# Sequential mutation of a nanobody against a DUF4911 domain-containing protein

The target is a DUF4911 domain-containing protein from a Deltaproteobacteria bacterium.

Target sequence: MVVTRRVTDVVPIYLALPPREIAYVKFVFESYEGVAVVRTLDRHAAHLVVLVAPDFEADARAVVRSLAGEGACAETGPPAGFDGDWLGPED

Starting nanobody, numbered sequentially along the chain: EVQLVESGGGLVQPGGSLRLSCAASDYWFSIFLIGWYRQAPGKGREFVAGINKDGATEYADSVKGRFTISRDNSKNTVYLQMNSLRAEDTAVYYCAALAKLRVLRFYWGQGTQVTVSS

Folding the sequences together gives this model.
């Protein structure tokens, strides 16, 4: 049986953060394996996107709130000029 | 409730070593990430080191090469070996675990004091 296969069937959560927090934030989300992948959109302006399976959006947003309470990140919209291509090369 | 108990803190001279332990009383296999954070007086809490279910580790830049995190699944315990300690490592060290019992959240220990002083 083929379950709906959707390359883009993910919820993107955009985060702004100090560059020094990038490794920590990626580690936190990627430790909840099978749920979220983190891509760096702009390491100089320190924007990330967390790509989470729809069923786990509530979990991911709970983690975002916890990290924001620590001052590690803040949720944003997509970075200016970004057109939704988070599968490109990370820099 | 995930309960975390830290131990191993104390007073040590610069250049010395300490080993912190964090024991989880229950729900060890529900923990996705467990690690150490620290807070010095008058400063915010900062991440120190973490280890996840797969054994991957991450360290703050300020402790890389000096601190090593490890775990022992048979004892439900995480260790932080702290070598080459410096005055700036003085802080309360907290164990924290990311776990899902009903909801995904961080659970925190009460902390253990580490003081690096002549």
């Amino acid at each position: 049986m083929v379950v709906t296969r959707r390359v883009t069937d993910v919820v993107p959560i955009y985060l702004a953060l100090p560059p020094r927090e990038i490794a920590y934030v990626k580690f936190v989300f990627e430790s909840y394996e099978g749920v979220a992948v983190v891509r760096t959109l702009d390491r100089h302006a320190a924007h990330l996107v967390v790509l989470v399976a729809p069923d786990f959006e509530a979990d991911a947003r709970a983690v975002v709130r916890s990290l924001a309470g620590e001052g590690a990140c803040a949720e944003t919209g997509p970075p200016a000029g970004f057109d939704g291509d988070w599968l490109g090369p990370e820099d | 409730e995930v309960q975390l108990v830290e131990s191993g803190g104390g007073l040590v001279q610069p250049g010395g070593s300490l080993r912190l332990s964090c024991a989880a009383s229950d729900y060890w296999f529900s923990i996705f990430l467990i690690g150490w954070y620290r807070q010095a007086p008058g400063k915010g809490r900062e991440f120190v080191a973490g280890i996840n279910k797969d054994g991957a580790t991450e360290y703050a830049d300020s402790v890389k090469g000096r601190f090593t995190i490890s775990r022992d699944n048979s004892k439900n315990t995480v260790y932080l070996q702290m070598n080459s300690l410096r005055a700036e490592d003085t802080a309360v060290y907290y164990c924290a675990a990311l776990a899902k019992l009903r909801v995904l959240r961080f659970y925190w220990g009460q902390g253990t004091q580490v003081t690096v002083s002549s």

Every structure and every binding effect described here is a computed prediction; nothing has been measured.

1. The first trial takes the starting nanobody as its parent and combines L33I in CDR1 with D54R and A56I in CDR2. The variant comes out behind in the prediction, so the parent is kept. In the parent, binder Leu33 packs against target Phe27 and Val28, and Ile33 keeps both contacts while adding target Ser31. Binder Asp54 sits near target Glu33, an unfavourable pairing of like charges; Arg54 removes it and its side chain hydrogen-bonds to the backbone of target Glu30. Residue 56 only grazes target Phe27 in either form. These contacts look no poorer than before, so they do not explain the loss.

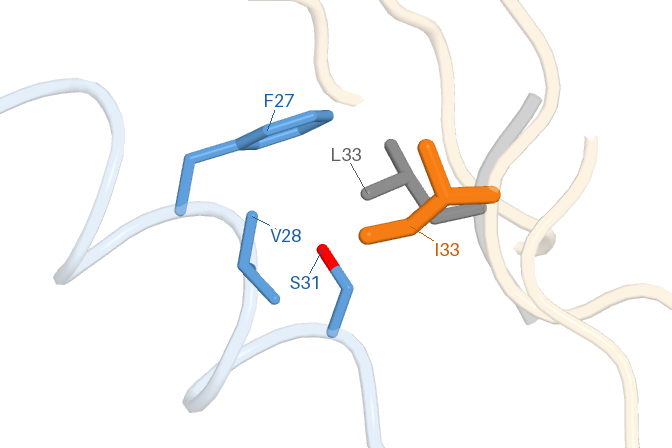
Close-up of L33I near target Phe27, Val28 and Ser31, with the old side chain in gray, the new one in orange and the target's residues in blue. Each close-up shows one of several predicted models, with close polar atoms joined by dashes; the text goes by what most predictions agree on, which may be fewer bonds.

2. This trial joins I51T and E58N in CDR2 to K100Y in CDR3. Predicted binding is far weaker, and the starting nanobody remains the parent. There, binder Ile51 lightly touches target Phe27, Glu58 packs on target Ala23 and Phe27, and Lys100 both packs on target Asp59 and forms a salt bridge with it. The model cannot place the variant reliably, so its new contacts cannot be read. Tyrosine has no positive charge to offer Asp59, which may contribute, although the three mutations are not separated.

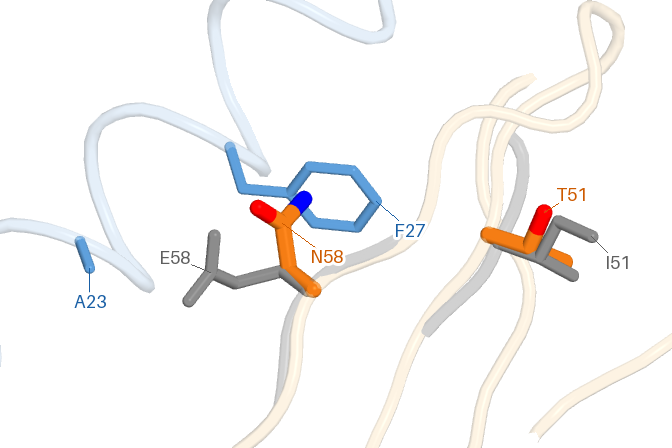
Close-up of I51T and E58N near target Ala23 and Phe27, with the variant laid onto the parent's pose.

3. A single mutation, L98P, is made in CDR3. The modelled interface deteriorates sharply, and the parent is unchanged. Binder Leu98 makes only light contact with target Val28 and Val63, so the lost side chain seems too small a change to account for the result. Proline restricts the backbone, and a likely reason is that it disturbs the shape of the loop that carries the neighbouring contacts. No trustworthy placement of the variant is available to test this.

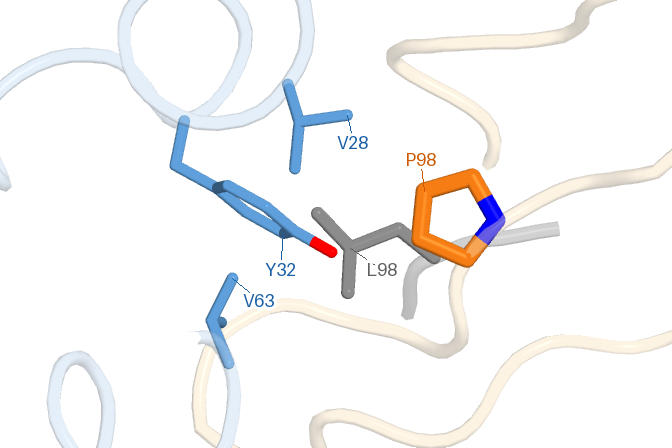
Close-up of L98P near target Val28, Tyr32 and Val63.

4. G50M and E58A in CDR2 are combined with K100L in CDR3. The variant falls far behind in the prediction, and the parent stays in place. In the parent, binder Gly50 lies lightly against target Phe27, Glu58 packs on target Ala23 and Phe27, and Lys100 holds its salt bridge with target Asp59. The variant has no dependable pose. Leucine is uncharged and cannot keep that salt bridge, a plausible part of the loss, but the large side chain introduced at position 50 could matter as much.

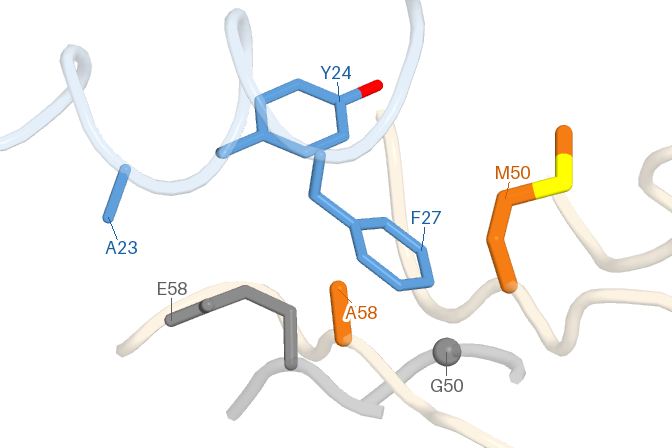
Close-up of G50M and E58A near target Ala23, Tyr24 and Phe27.

5. The mutations here are N52V and A56L in CDR2 and F106S in CDR3. Predicted binding is much weaker, and the parent is retained. Binder Asn52 packs on target Phe27 and Ser31 and hydrogen-bonds to Ser31, Ala56 brushes Phe27, and Phe106 packs on target Val28 and Ser66. The model does not settle on a pose for the variant. Valine's side chain cannot form the hydrogen bond that Asn52 makes, which may be one cause, though the trial cannot divide the loss among its three changes.

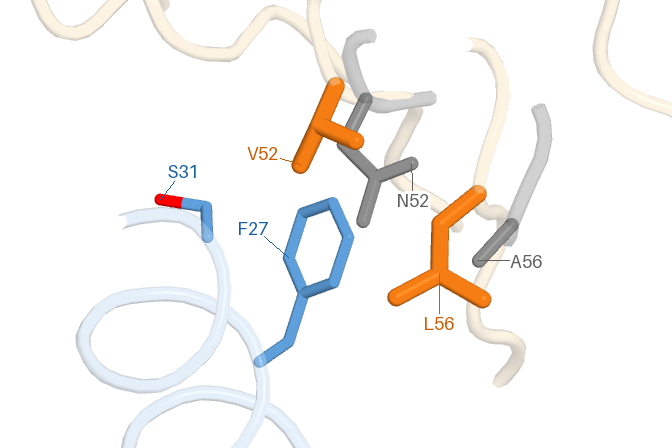
Close-up of N52V and A56L near target Phe27 and Ser31.

6. F32V in CDR1 is tried together with N52K and A56D in CDR2. The modelled interface is far worse, and the same parent continues. Binder Phe32 packs on target Tyr32, whereas Val32 only skims Tyr32 and Ser31. Lys52 still packs on target Phe27 and Ser31, but its side chain now hydrogen-bonds to the backbone of Phe27 instead of to Ser31. Asp56 touches Phe27 as lightly as Ala56 did. Elsewhere, binder Arg45 and Glu46 gain salt bridges with target Glu70 and Arg20, while binder Tyr37 loses its hydrogen bond to target Tyr24 and Lys100 no longer packs on target Asp59. The smaller, non-aromatic side chain at position 32 may explain part of the deficit.

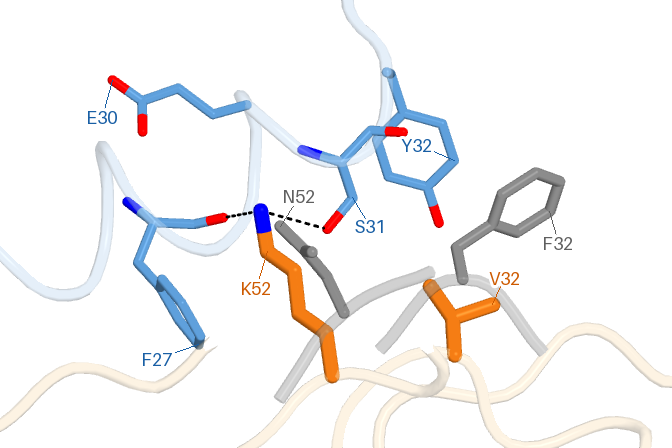
Close-up of F32V and N52K near target Phe27, Glu30, Ser31 and Tyr32.

7. Two neighbouring CDR2 mutations, A56G and T57G, accompany F106R in CDR3. The variant comes out far behind in the prediction, leaving the parent as it was. Binder Ala56 and Thr57 each make slight contact with target Phe27, while Phe106 packs on target Val28 and Ser66. No reliable pose emerges for the variant. Paired glycines probably make this stretch of CDR2 more flexible, but the replacement of an aromatic side chain by a charged one at position 106 is an equally possible cause.

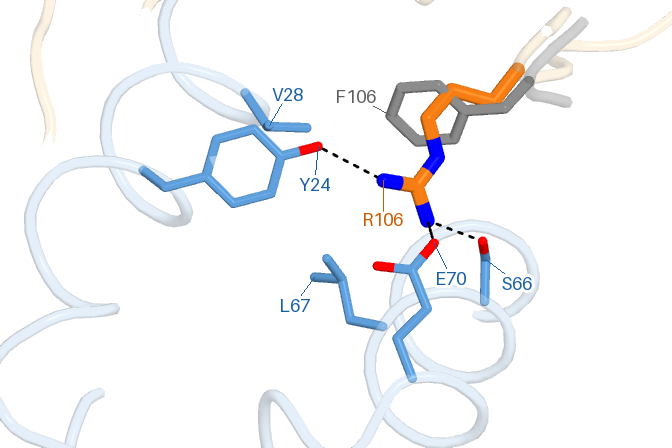
Close-up of F106R near target Tyr24, Val28, Ser66, Leu67 and Glu70.

8. D54H in CDR2 is combined with K100R and F106S in CDR3. Predicted binding is weaker, and the parent does not change. Two of the sites look sound: binder His54 packs on and hydrogen-bonds to target Glu33, where Asp54 had placed a like charge, and Arg100 keeps the salt bridge with target Asp59 and adds a hydrogen bond to target Tyr32. At the third, Phe106 had packed on target Val28 and Ser66, but Ser106 merely grazes Ser66. The loss of that large side chain is the most visible deficit and may outweigh the gains.

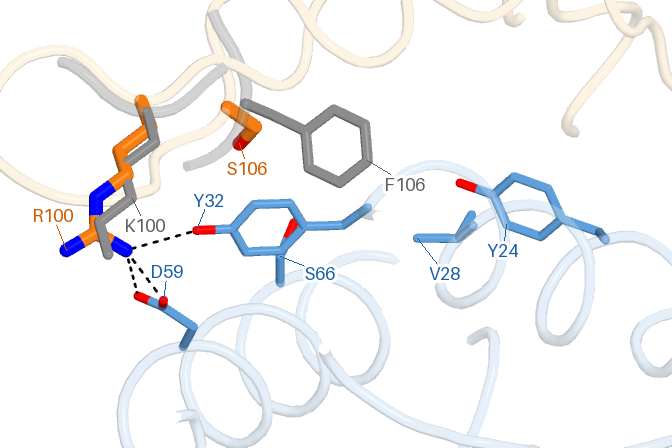
Close-up of K100R and F106S near target Tyr24, Val28, Tyr32, Asp59 and Ser66.

9. N52Y is made alone in CDR2. The modelled interface deteriorates markedly, and the parent is kept. Binder Asn52 is compact and polar, packing on target Phe27 and Ser31 and hydrogen-bonding to Ser31. The model gives no trustworthy position for the variant, so the contacts of Tyr52 remain unknown. Tyrosine is much larger than asparagine, and the space beside Phe27 and Ser31 may not admit it without displacing the binder.

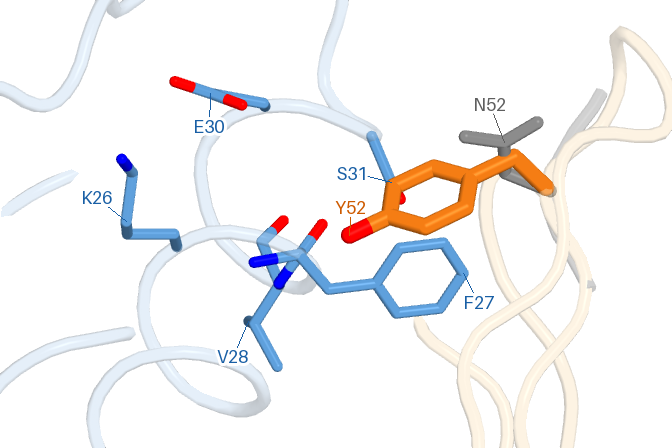
Close-up of N52Y near target Lys26, Phe27, Val28, Glu30 and Ser31, with the variant laid onto the parent's pose.

10. L33Q in CDR1 is joined by L98A and K100Y in CDR3. The variant is far behind in the prediction, and the parent stands. In that parent, binder Leu33 packs on target Phe27 and Val28, Leu98 lightly touches target Val28 and Val63, and Lys100 forms its salt bridge with target Asp59. The variant's pose is too uncertain to show what replaces them. A polar glutamine is a poor match for the hydrophobic pair at Phe27 and Val28, a reasonable partial explanation, although K100Y also removes a charge.

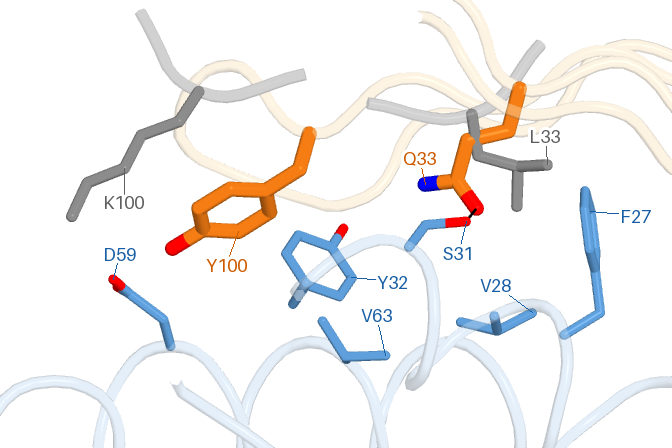
Close-up of L33Q and K100Y near target Phe27, Val28, Ser31, Tyr32, Asp59 and Val63.

11. This trial brings together F32W in CDR1, D54N in CDR2 and L104F in CDR3. Predicted binding is far weaker, and the parent is again retained. Binder Trp32 packs on target Tyr32 and Val35 and, through its own backbone, hydrogen-bonds to Tyr32. Asn54 lightly touches target Ser31 and Tyr32, away from the like charge of Glu33. Phe104 keeps target Asp59 and Val63 but gives up Tyr32. Around them, binder Leu33 reaches target Tyr24, Asn52 hydrogen-bonds to the backbone of Ser31, and Lys53 packs on Tyr32; the Tyr37 hydrogen bond to Tyr24 and the packing of Lys100 on Asp59 disappear. The larger aromatic groups may push the binder out of its earlier arrangement, but the contacts alone do not account for so large a loss.

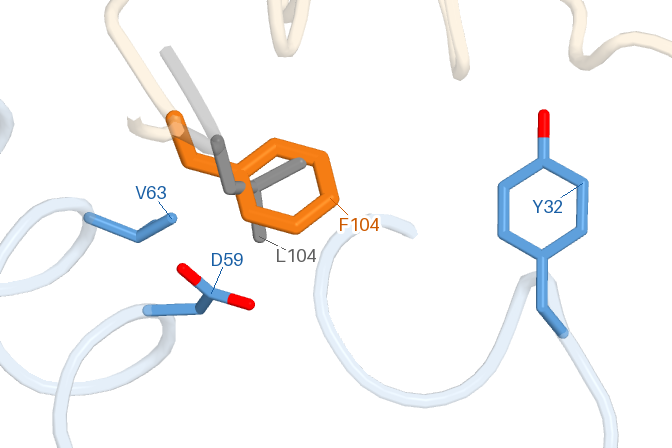
Close-up of L104F near target Tyr32, Asp59 and Val63.

12. K100P is made alone in CDR3. The modelled interface is far worse, and the parent is unchanged. Binder Lys100 packs on target Asp59 and forms a salt bridge with it. Proline carries no charge, so that attraction must go, and this probably explains at least part of the result; a stiffer loop could add to it. The variant has no dependable pose from which to judge further.

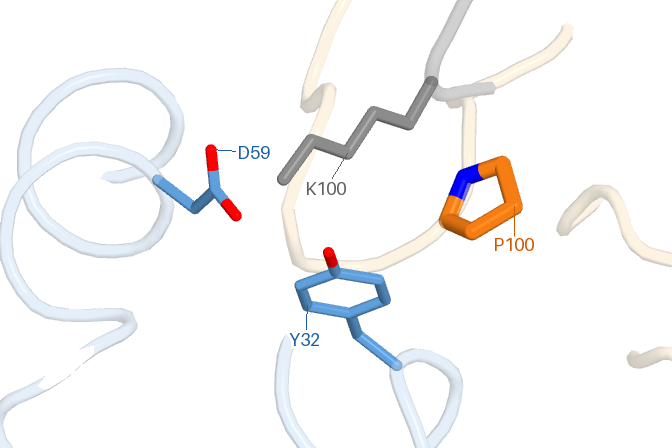
Close-up of K100P near target Tyr32 and Asp59, with the variant laid onto the parent's pose.

13. L98Y is a single CDR3 mutation. The variant comes out ahead in the prediction and becomes the new parent, carrying Tyr98 forward. Binder Leu98 had only light contact with target Val28 and Val63; Tyr98 packs on both and on target Ser66, to which it also hydrogen-bonds. Binder Phe32 additionally reaches target Ser31 and Leu104 reaches target Ala62, while Phe106 gives up Val28. The likely reason for the gain is that tyrosine pairs a broad aromatic surface with a polar group, and this site offers partners for both.

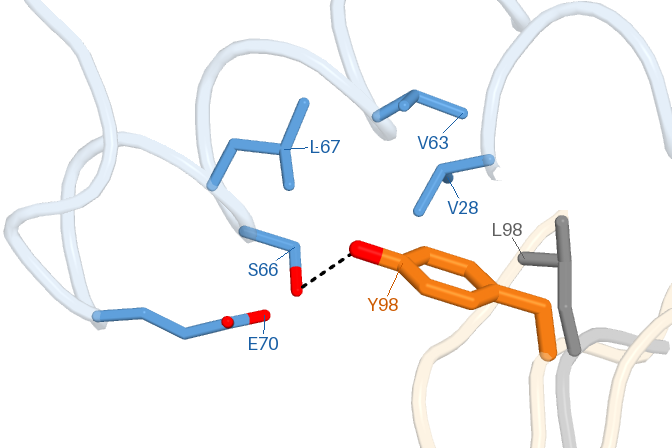
Close-up of L98Y near target Val28, Val63, Ser66, Leu67 and Glu70.

14. L33A is made alone in CDR1 of the Tyr98 parent. Predicted binding is far weaker, and that parent is kept. Binder Leu33 packs on target Phe27 and Val28, but Ala33 loses both and only brushes target Ser31. The whole binder shifts in the model, and Leu104 loses its contact with target Ala62. Alanine is probably too small to fill the space beside Phe27 and Val28.

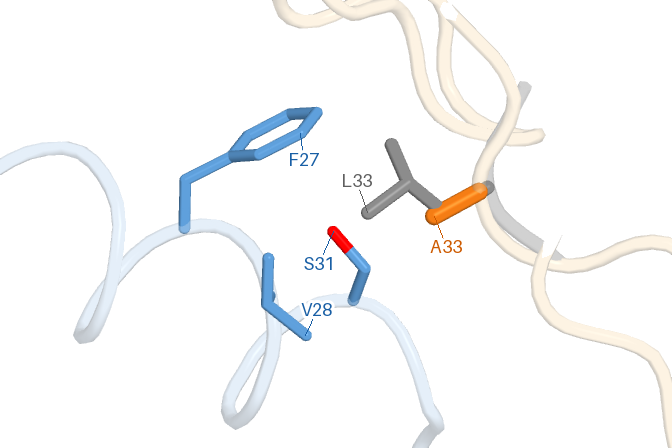
Close-up of L33A near target Phe27, Val28 and Ser31.

15. L33F in CDR1 is combined with L104V and F106E in CDR3. The modelled interface improves, and all three mutations join Tyr98 in the new parent. Binder Phe33 keeps target Phe27 and Val28 and adds Tyr24. Val104 retains target Tyr32, Asp59 and Ala62 but releases Val63. Phe106 had packed on target Glu70; Glu106 packs on Ser66 and Glu70, with an unfavourable like charge close to the latter. Binder Ala56 now packs on Phe27, and the hydrogen bond of Tyr98 moves from Ser66 to Glu70. The larger aromatic surface at position 33 is a plausible source of the gain, but the trial does not isolate it.

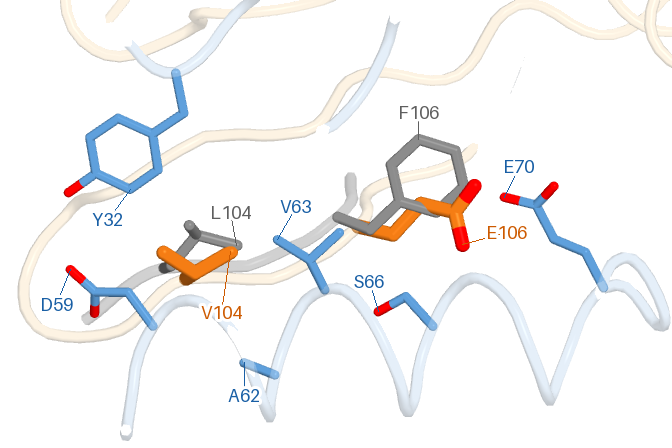
Close-up of L104V and F106E near target Tyr32, Asp59, Ala62, Val63, Ser66 and Glu70.

16. F32Y in CDR1, I51F in CDR2 and V104G in CDR3 are tried together. The variant falls far behind in the prediction, and the parent remains. In it, binder Phe32 packs on target Ser31 and Tyr32, Ile51 lightly meets target Phe27, and Val104 packs on target Tyr32, Asp59 and Ala62. The model cannot locate the variant with any assurance. Glycine has no side chain to replace valine's packing, a likely contributor, though the other two changes may also do harm.

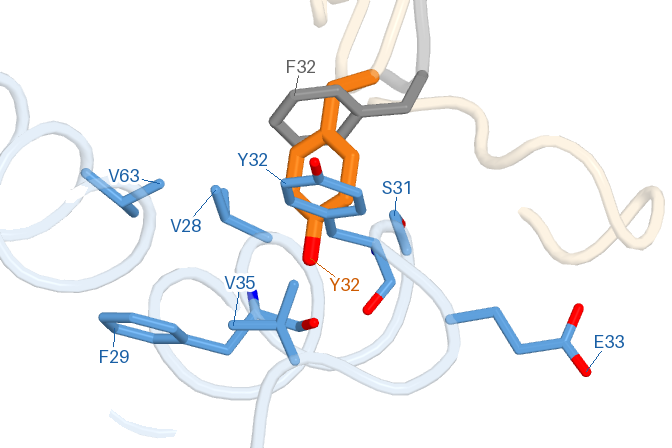
Close-up of F32Y near target Val28, Phe29, Ser31, Tyr32, Glu33, Val35 and Val63, with the variant laid onto the parent's pose.

17. E58V is made alone in CDR2. Predicted binding is essentially unchanged, so the parent keeps Glu58. In this parent, binder Glu58 packs on target Phe27; Val58 does the same and also reaches target Ala23. The extra contact brings no clear advantage. Neither residue forms a modelled salt bridge or hydrogen bond here, which suggests that the negative charge itself contributes little.

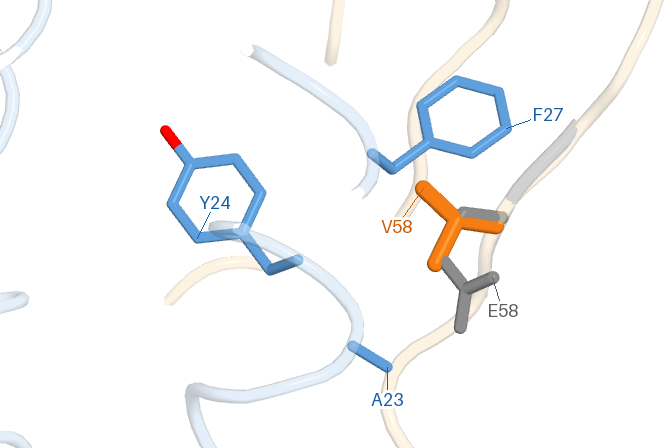
Close-up of E58V near target Ala23, Tyr24 and Phe27.

18. F32Y is made alone in CDR1. The variant comes out behind in the prediction, and the parent is retained. Binder Tyr32 packs on target Ser31 and Tyr32 just as Phe32 does, and neighbouring Phe33 even gains contact with Ser31. The added hydroxyl forms no modelled hydrogen bond with the target, so it may bring a polar cost without a return.

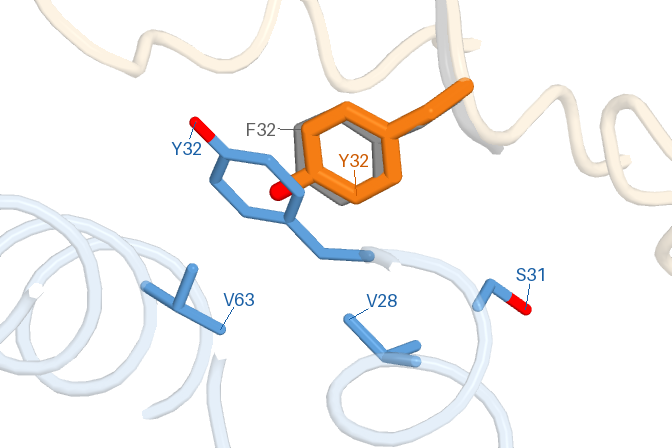
Close-up of F32Y near target Val28, Ser31, Tyr32 and Val63.

The overall best design is therefore the parent from trial 15, which differs from the starting nanobody by L33F, L98Y, L104V and F106E and is predicted to bind better than it.

Final nanobody: EVQLVESGGGLVQPGGSLRLSCAASDYWFSIFFIGWYRQAPGKGREFVAGINKDGATEYADSVKGRFTISRDNSKNTVYLQMNSLRAEDTAVYYCAAYAKLRVVREYWGQGTQVTVSS

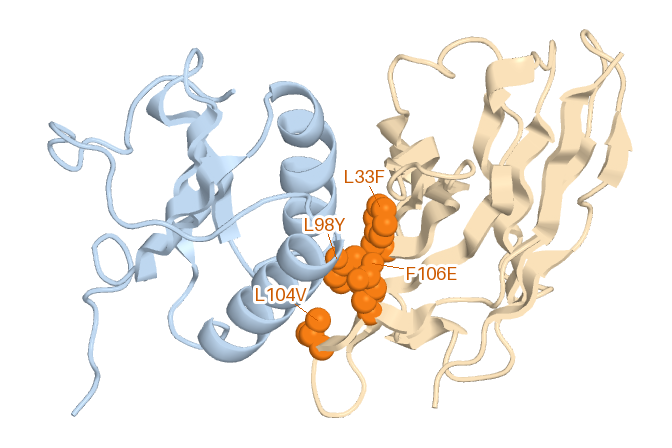
The whole final complex, with the target in pale blue, the binder in pale orange and the side chains that differ from the start shown as orange spheres.

Taken together, the predictions favor a binder that presents aromatic and hydrophobic side chains to the target's Tyr24, Phe27, Val28 and Tyr32, with a few well-placed polar groups around them. Position 98 gives the clearest lesson: tyrosine improves on leucine by itself, whereas proline is strongly disfavored. Position 33 needs a sizeable hydrophobic residue. Alanine alone is far worse, and phenylalanine belongs to a successful combination, though its own share is unproven. At position 32, phenylalanine is preferred to tyrosine, while valine and tryptophan appear only in combinations that fail.

Position 100 faces the target's Asp59 and is best left as lysine. Proline alone is strongly disfavored, and the uncharged tyrosine and leucine occur only in failing groups; arginine preserves the salt bridge, but its trial is also confounded. Position 52 favors asparagine, since tyrosine alone is costly and neither valine nor lysine appears in a successful trial. Position 58 tolerates either glutamate or valine in the final setting.

The remaining lessons are less certain. Valine at position 104 is compatible with the improved design, while glycine and phenylalanine occur in failing combinations. Glutamate at position 106 is likewise accepted despite the nearby negative charge of target Glu70, so that contact should not be read as a benefit. At position 54, removing the like charge near target Glu33 never rescues a combination. The changes most worth avoiding are proline in CDR3 at positions 98 and 100, loss of bulk at position 33, and a large aromatic at position 52.